The target was a YlbF family regulator from Eubacteriales.

Target sequence: MSFIDTCTEMLISAIKNGNSYRQYCAALEEIKKTPGLKEQVDELRRLNYQIQNQSTDINLDTALENLDEKMEKLCRIVEVNQFLDAEMALCRQLQEISAAVHQGIYLDIPDLS

Starting minibinder sequence: MKISLIEFLEIKQWRAYQIVFFIRFAAKRAKRNGEELDEEDIEFYRRFPRYGKALSKILKILEAIEEENQ

Modelled complex:
């Protein structure tokens, strides 16, 4: 195991001991207590991916509106709100860590958007 | 860590689309509650759909290269 691998495992451990990860795990356990609920959220995740990643014009506005209607029904459920909020917070932490790594390691390439 | 470049980019692509999913969820909740989206959430909405599509293009290129090398 390299020194970098050791540091990586230490970082992962620090993330898992943090508030964001613990709250995500707790919210995940809570939503799993209701049979089928997590699966309905996962179905909407896959539907969003299919709509956003489509290259063909298939009445995109109607498909997104249908997705939003299904999301509105699920987001009235407290466990779903808590789970998605906790997951978003954890994902923000992961992206901040990734950004710190990329900003800390200089690559000599043009800054293009 | 022992994942392929394609597996790594697929993970990043999938996570980018989860952010889009979160922003749509937050926007729907804000509209229901008569609230405005957080400025930070609006910035995510503007940037990450383009990021996800760019990753999809890269994955298609890498998959084509892999097929040529078989």

All structures and binding effects described here were computed, and none was measured.

Y17L+I19N+F25M, in the binder's first helix, was predicted to bind more weakly than the starting design. It replaced two aromatic rings with nonaromatic side chains and put a polar amide in place of an isoleucine. The model could not place either design reliably on the target, so there were no contacts to explain the difference. The starting design remained the current lead.

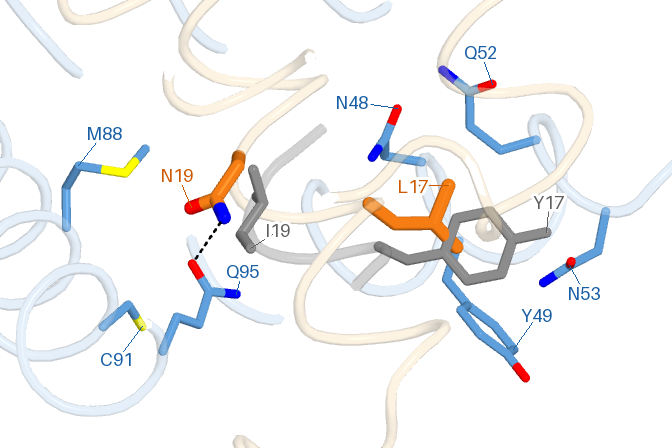
Y17L and I19N are shown near target N48, Y49, Q52, M88 and C91, with old side chains in gray, new ones in orange and target residues in blue. These views use one predicted model apiece and draw its polar contacts as dashes; the text goes by what most predictions agree on, which may be fewer bonds.

F25N+F48Y underperformed the current lead in silico. It exchanged a ring in the first helix for a small amide and added a hydroxyl to a ring in the second. Both positions became more polar, but without a dependable model of the complex, the decline could not be traced to either.

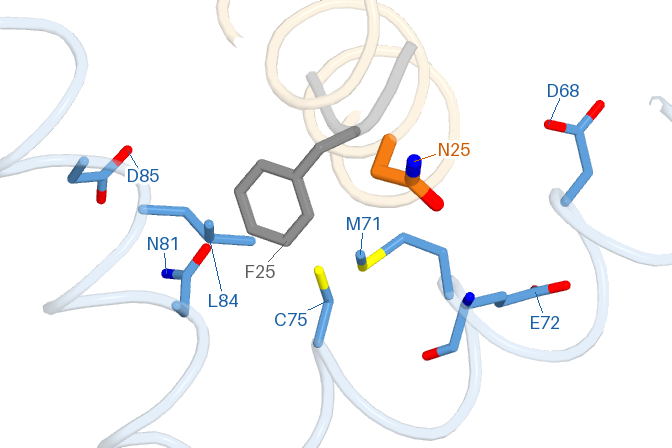
F25N is shown with target M71, C75, N81 and L84.

Q18N+F44L was predicted to bind more tightly and became the current lead. The binder now took up a well-defined position on the target. In its first helix, N18 hydrogen-bonded to target R45 and E87, a pairing that suits an amide, which can accept from arginine and donate to glutamate. Binder L44, in the second helix, made no lasting contact. The shorter amide was a plausible source of the gain, although the substitutions were not tested separately.

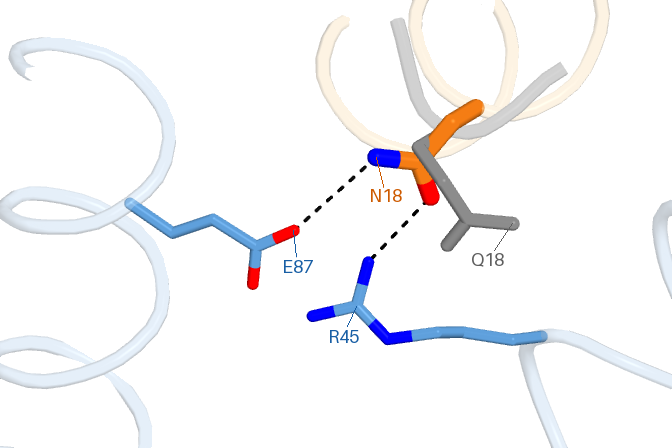
Q18N is shown with target R45 and E87.

F21Y+F25L was less likely to bind, by the model, and was set aside. In the current lead, binder F21 lay against target L44, R45, N48, M71 and L84, while F25, one helical turn along, met target M71, C75, V80, N81 and L84. The variant had no reliable placement. Adding a hydroxyl to one ring and removing the other ring may have spoiled the fit to this largely nonpolar surface.

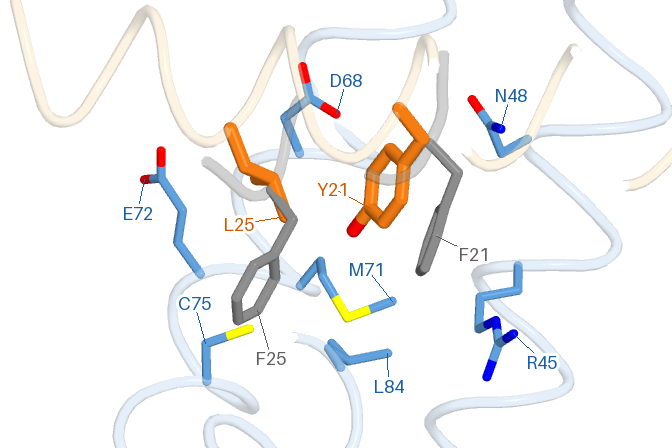
F21Y and F25L are shown among target R45, N48, M71, C75 and L84.

F25A+R29L was predicted to be deleterious. Alanine removed the ring that had covered the patch around target M71, C75 and L84. Leucine, a turn farther along the first helix, could reproduce neither the hydrogen bond from binder R29 to target N81 nor its salt bridge to target D85. Either loss might explain why the model no longer settled on a binding mode.

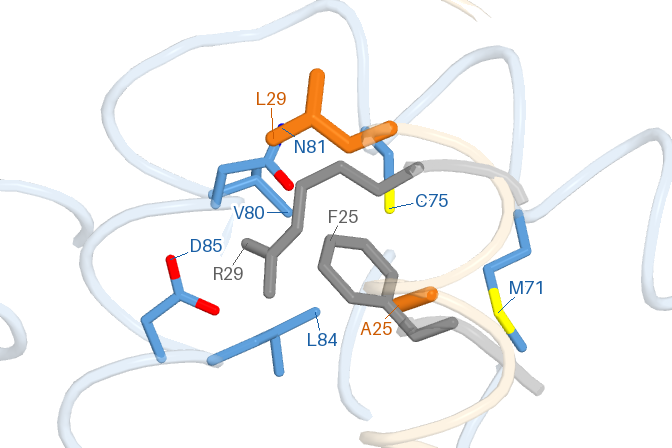
F25A and R29L are shown with target M71, C75, V80, N81, L84 and D85.

Q13N+V20Y, both in the first helix, was predicted to bind more weakly. Binder Q13 had hydrogen-bonded to target Y49 and N53, and binder V20 had rested against target Q52. The variant's placement was uncertain, so its contacts could not be read. Asparagine may have been too short to reach the same partners, or tyrosine too bulky for the valine's space.

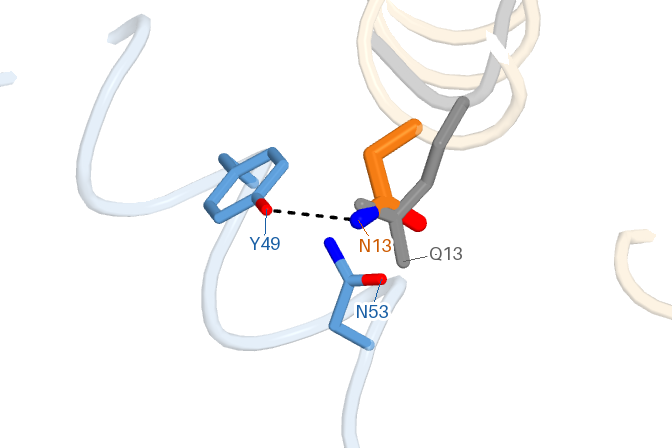
Q13N is shown beside target Y49 and N53.

F22L+L44F+P49E was predicted to bind far more tightly and became the current lead. Binder L22 kept the phenylalanine's contacts with target E87 and M88 and added target L84. In the second helix, the restored F44 lay against target M88, R92 and Q95, while E49, like the proline before it, only grazed target Q52. Binder W14 and I23 gained contacts with target R45 and M88, respectively, although binder R24 lost its salt bridge to target D68. Better packing around target M88 was a reasonable explanation, but no single substitution could be credited.

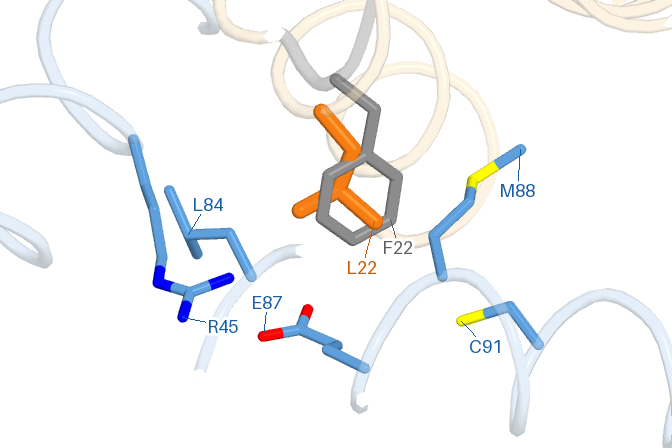
F22L is shown with target R45, L84, E87, M88 and C91.

I23W+R32Q+E49T underperformed by a wide margin in silico. Binder I23 had packed against target M88, whereas the larger W23 hardly reached it, and binder F44 lost that contact too. Binder Q32 traded the arginine's salt bridge with target E72 for a hydrogen bond to its backbone, and binder position 49 stayed peripheral. The tryptophan may have disrupted the way the helices met target M88, with the lost charge pair possibly contributing.

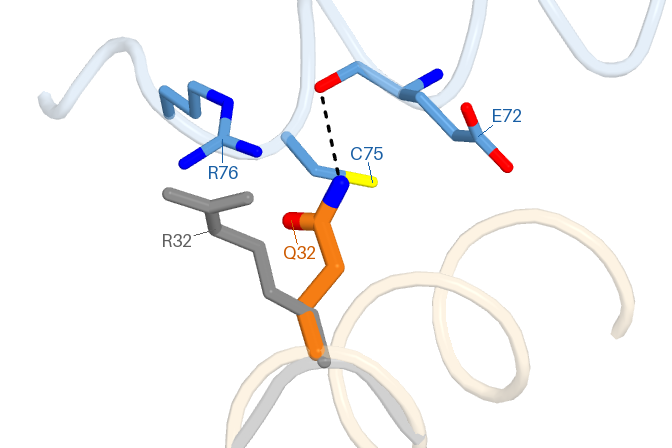
R32Q is shown with target E72, C75 and R76.

Y17S+N18D+F21Y, in the middle of the first helix, was predicted to be strongly deleterious. Binder S17 kept the backbone hydrogen bond to target N48 and still touched target Y49, but lost the tyrosine's contacts with target Q52 and N53. Binder D18 formed a salt bridge with target R45 while bringing a negative charge close to target E87. Binder Y21 retained the phenylalanine's partners and added target M71. Reduced coverage, charge repulsion and the cost of burying a hydroxyl were all possible causes.

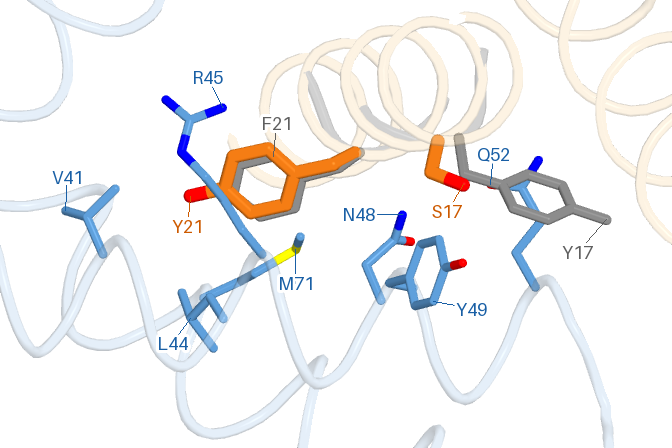
F21Y and Y17S are shown among target L44, R45, N48, Y49, Q52 and M71.

Q13S+L22M+I23L was less likely to bind, by the model. Binder S13 made no persistent contact, giving up the glutamine's hydrogen bonds to target Y49 and N53. Binder M22 and L23 touched the same residues as their predecessors, but binder N18 lost its hydrogen bond to target E87. The missing polar contacts offered the clearest explanation, though altered shape around target M88 could also have mattered.

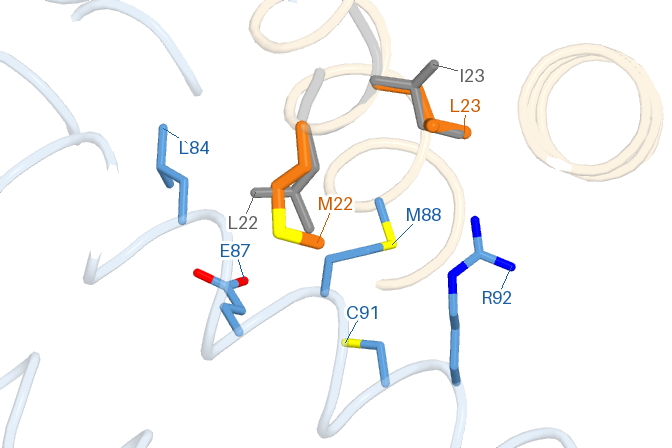
L22M and I23L are shown with target L84, E87, M88, C91 and R92.

R32K+D41H+S56T was predicted to be neutral, and the current lead was kept. Binder K32 preserved both the salt bridge to target E72 and the proximity to positively charged target R76. In the second helix, H41 hydrogen-bonded to target R92 in place of a salt bridge, and T56 maintained the hydrogen bond to target N53. Each position kept its main partner, consistent with the unchanged outcome.

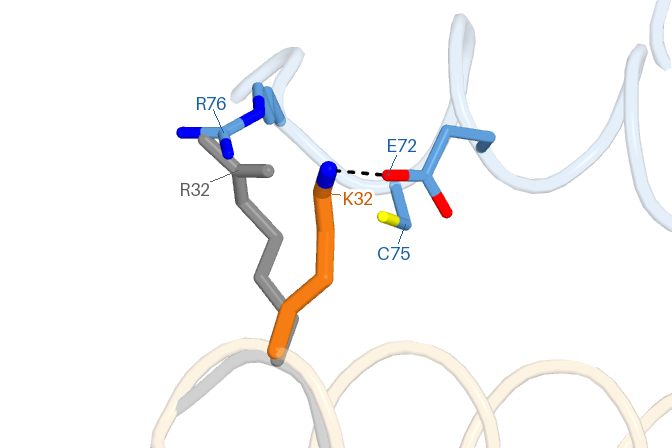
R32K is shown beside target E72, C75 and R76.

I19V+E40A performed about as well as the current lead in silico and was not carried forward. Binder I19 had only brushed target M88 and Q95, and valine made no lasting contact. Alanine, in the second helix, removed the salt bridge from binder E40 to target R92. That charge pair appeared dispensable, perhaps because binder D41 also paired with the same arginine.

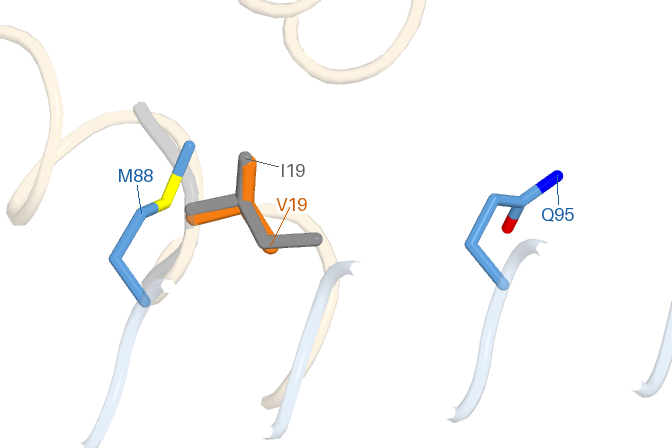
I19V is shown with target M88 and Q95.

I19V+L22K+F48N was predicted to bind far more weakly. Binder K22 formed a salt bridge with target E87 but placed a charge beside nonpolar target L84 and M88, and binder N18 lost its hydrogen bond to target R45. In the second helix, binder N48 hydrogen-bonded to target Q95, where the ring had packed. Since I19V had been tolerated in the preceding variant, suspicion fell on the other substitutions, particularly a lysine whose salt bridge might not repay its partial burial.

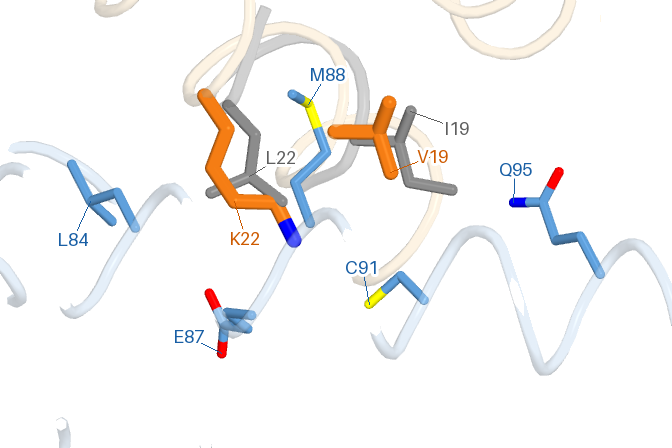
L22K and I19V are shown with target L84, E87, M88, C91 and Q95.

R32I+F48N was predicted to be beneficial and became the current lead. Binder I32 packed against target E72, giving up the salt bridge but also removing a positive charge from beside target R76. Binder N48 again hydrogen-bonded to target Q95, and binder I19 and R29 gained contacts with target C91 and C75, respectively. Nonpolar packing without repulsion, the new hydrogen bond, or both could have helped. The presence of F48N here also strengthened the case against L22K in the preceding variant.

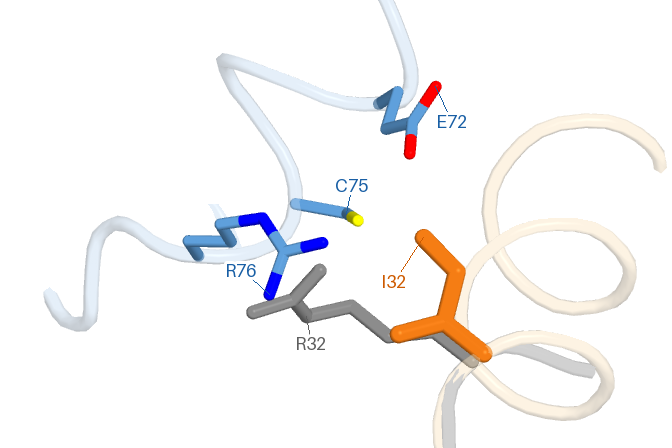
R32I is shown with target E72, C75 and R76.

I19Y+L22I underperformed the current lead in silico. Binder Y19 kept the contact with target C91 and extended to target Q95, while binder I22 still met target L84, E87 and M88. Despite added packing elsewhere, binder N18 lost its hydrogen bond to target E87, and binder R29 no longer touched target C75. The larger ring or the different branching of isoleucine may have shifted the first helix.

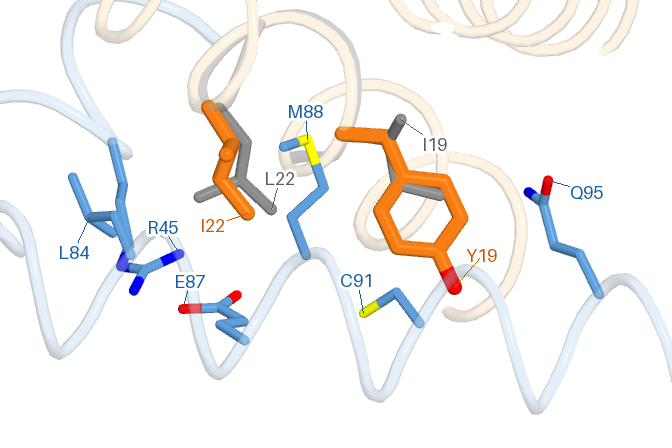
L22I and I19Y are shown among target L84, E87, M88, C91 and Q95.

I11E+Q13E+R15K left predicted binding about the same and was not adopted. Binder positions 11 and 15, early in the first helix, had no persistent target contact before or after. Binder E13 kept the hydrogen bonds to target Y49 and N53 and the packing against that tyrosine. Taken with the asparagine and serine variants, this suggested that reach mattered more than charge at position 13.

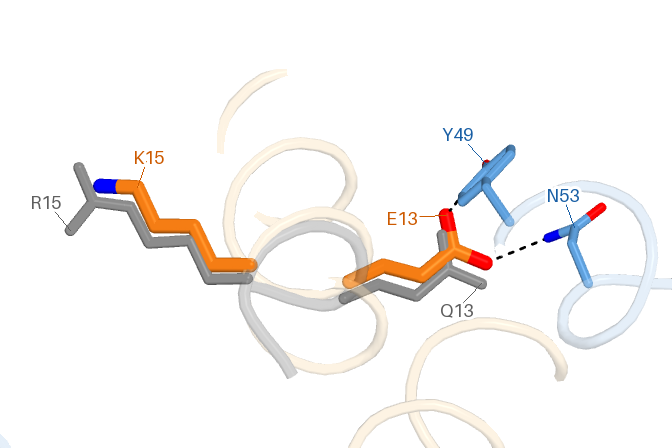
Q13E and R15K are shown with target Y49 and N53.

L22F+R24F was predicted to bind more weakly. Binder F22 touched the same residues as leucine, whereas binder F24 exchanged a hydrogen bond to target N48 for packing against target M71. Binder K28 lost its own contact with that methionine, and binder N18 lost its hydrogen bond to target R45. The added aromatic surface apparently did not make up for the interactions it displaced.

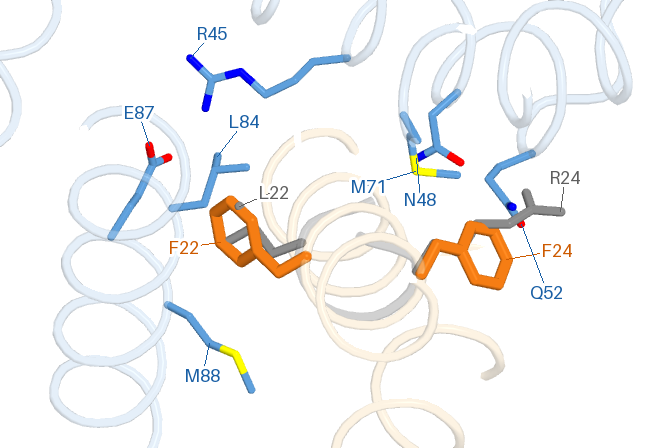
L22F and R24F are shown among target R45, N48, M71, L84, E87 and M88.

Y17N+F21Q was much less likely to bind, by the model. Binder N17 hydrogen-bonded to target Q52 but no longer covered target Y49 and N53. Binder Q21 hydrogen-bonded to target N48 and Q52 while losing the ring's packing against target L44, R45 and L84. Binder Q13 also lost its hold on target Y49 and N53. New hydrogen bonds seemed a poor exchange for the broad surfaces of the aromatic side chains.

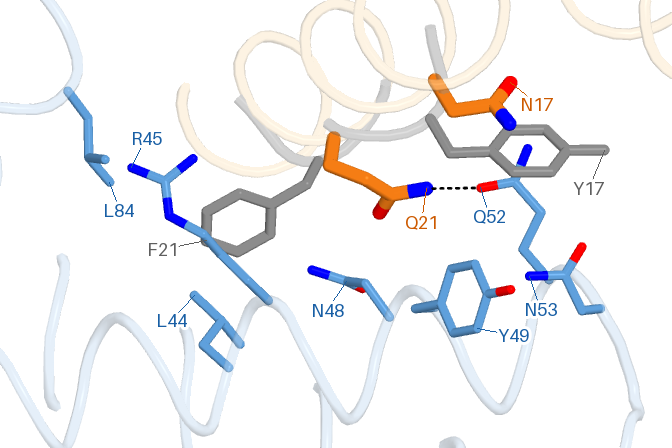
F21Q and Y17N are shown with target L44, R45, N48, Y49, Q52, N53 and L84.

R24K+E40D was predicted to be neutral, leaving the current lead in place. Binder K24 preserved the hydrogen bond to target N48 and added contact with target M71. In the second helix, E40 had only skimmed target R92, and D40 made a backbone hydrogen bond to it. Both substitutions conserved charge, and the added contacts brought no evident benefit.

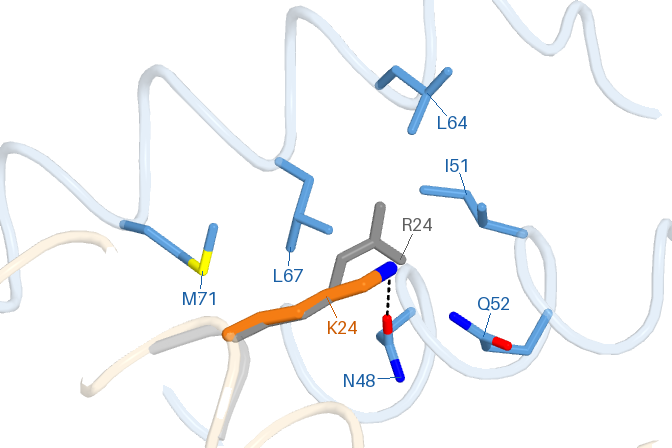
R24K is shown with target N48, I51, Q52, L64, L67 and M71.

The best design overall was the one produced by R32I+F48N. It carried Q18N+F22L+R32I+F48N+P49E relative to the start, position 44 having returned to phenylalanine. It was predicted to bind far more tightly than the starting design, with a confidently modelled interface.

Final sequence: MKISLIEFLEIKQWRAYNIVFLIRFAAKRAKINGEELDEEDIEFYRRNERYGKALSKILKILEAIEEENQ

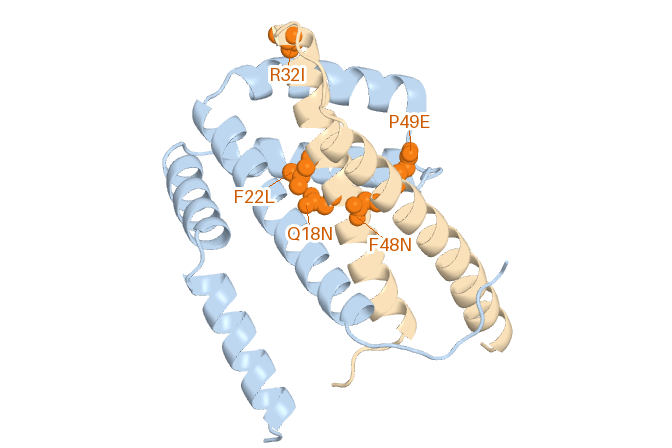
The whole final complex is shown with the target in pale blue, the binder in pale orange and side chains that differ from the start as orange spheres.

The predictions favored a binder whose first helix carried most of the interface. They preferred aromatic Y17 across target Y49, Q52 and N53, F21 against target L44, R45 and L84, and F25 on the nonpolar patch of target M71, L74, C75, V80 and L84. Around target M88, they favored medium-sized aliphatic side chains, leucine at binder position 22 and isoleucine at 23. Because substitutions were always made together, these preferences remained inferences.

Around that core, the model favored a neutral amide at binder position 18 between target R45 and E87, and glutamine or glutamate at 13 to reach target Y49 and N53. Arginine or lysine at binder position 24 served target N48, while binder K28 and R29 paired with target D68 and D85. The best design placed uncharged I32 against target E72, and its second helix met target R92 and Q95 through binder D41, F44 and N48. Binder positions 11, 15 and 40 tolerated the changes tried.

The predictions argued against replacing the rings at binder positions 17, 21 and 25, shortening the side chain at 13, adding charge at 18 or 22, and putting bulky aromatics at 19, 20 or 22 through 24. They favored keeping the core packing and the hydrogen bonds of binder N18 intact over gaining a salt bridge or hydrogen bond at their expense.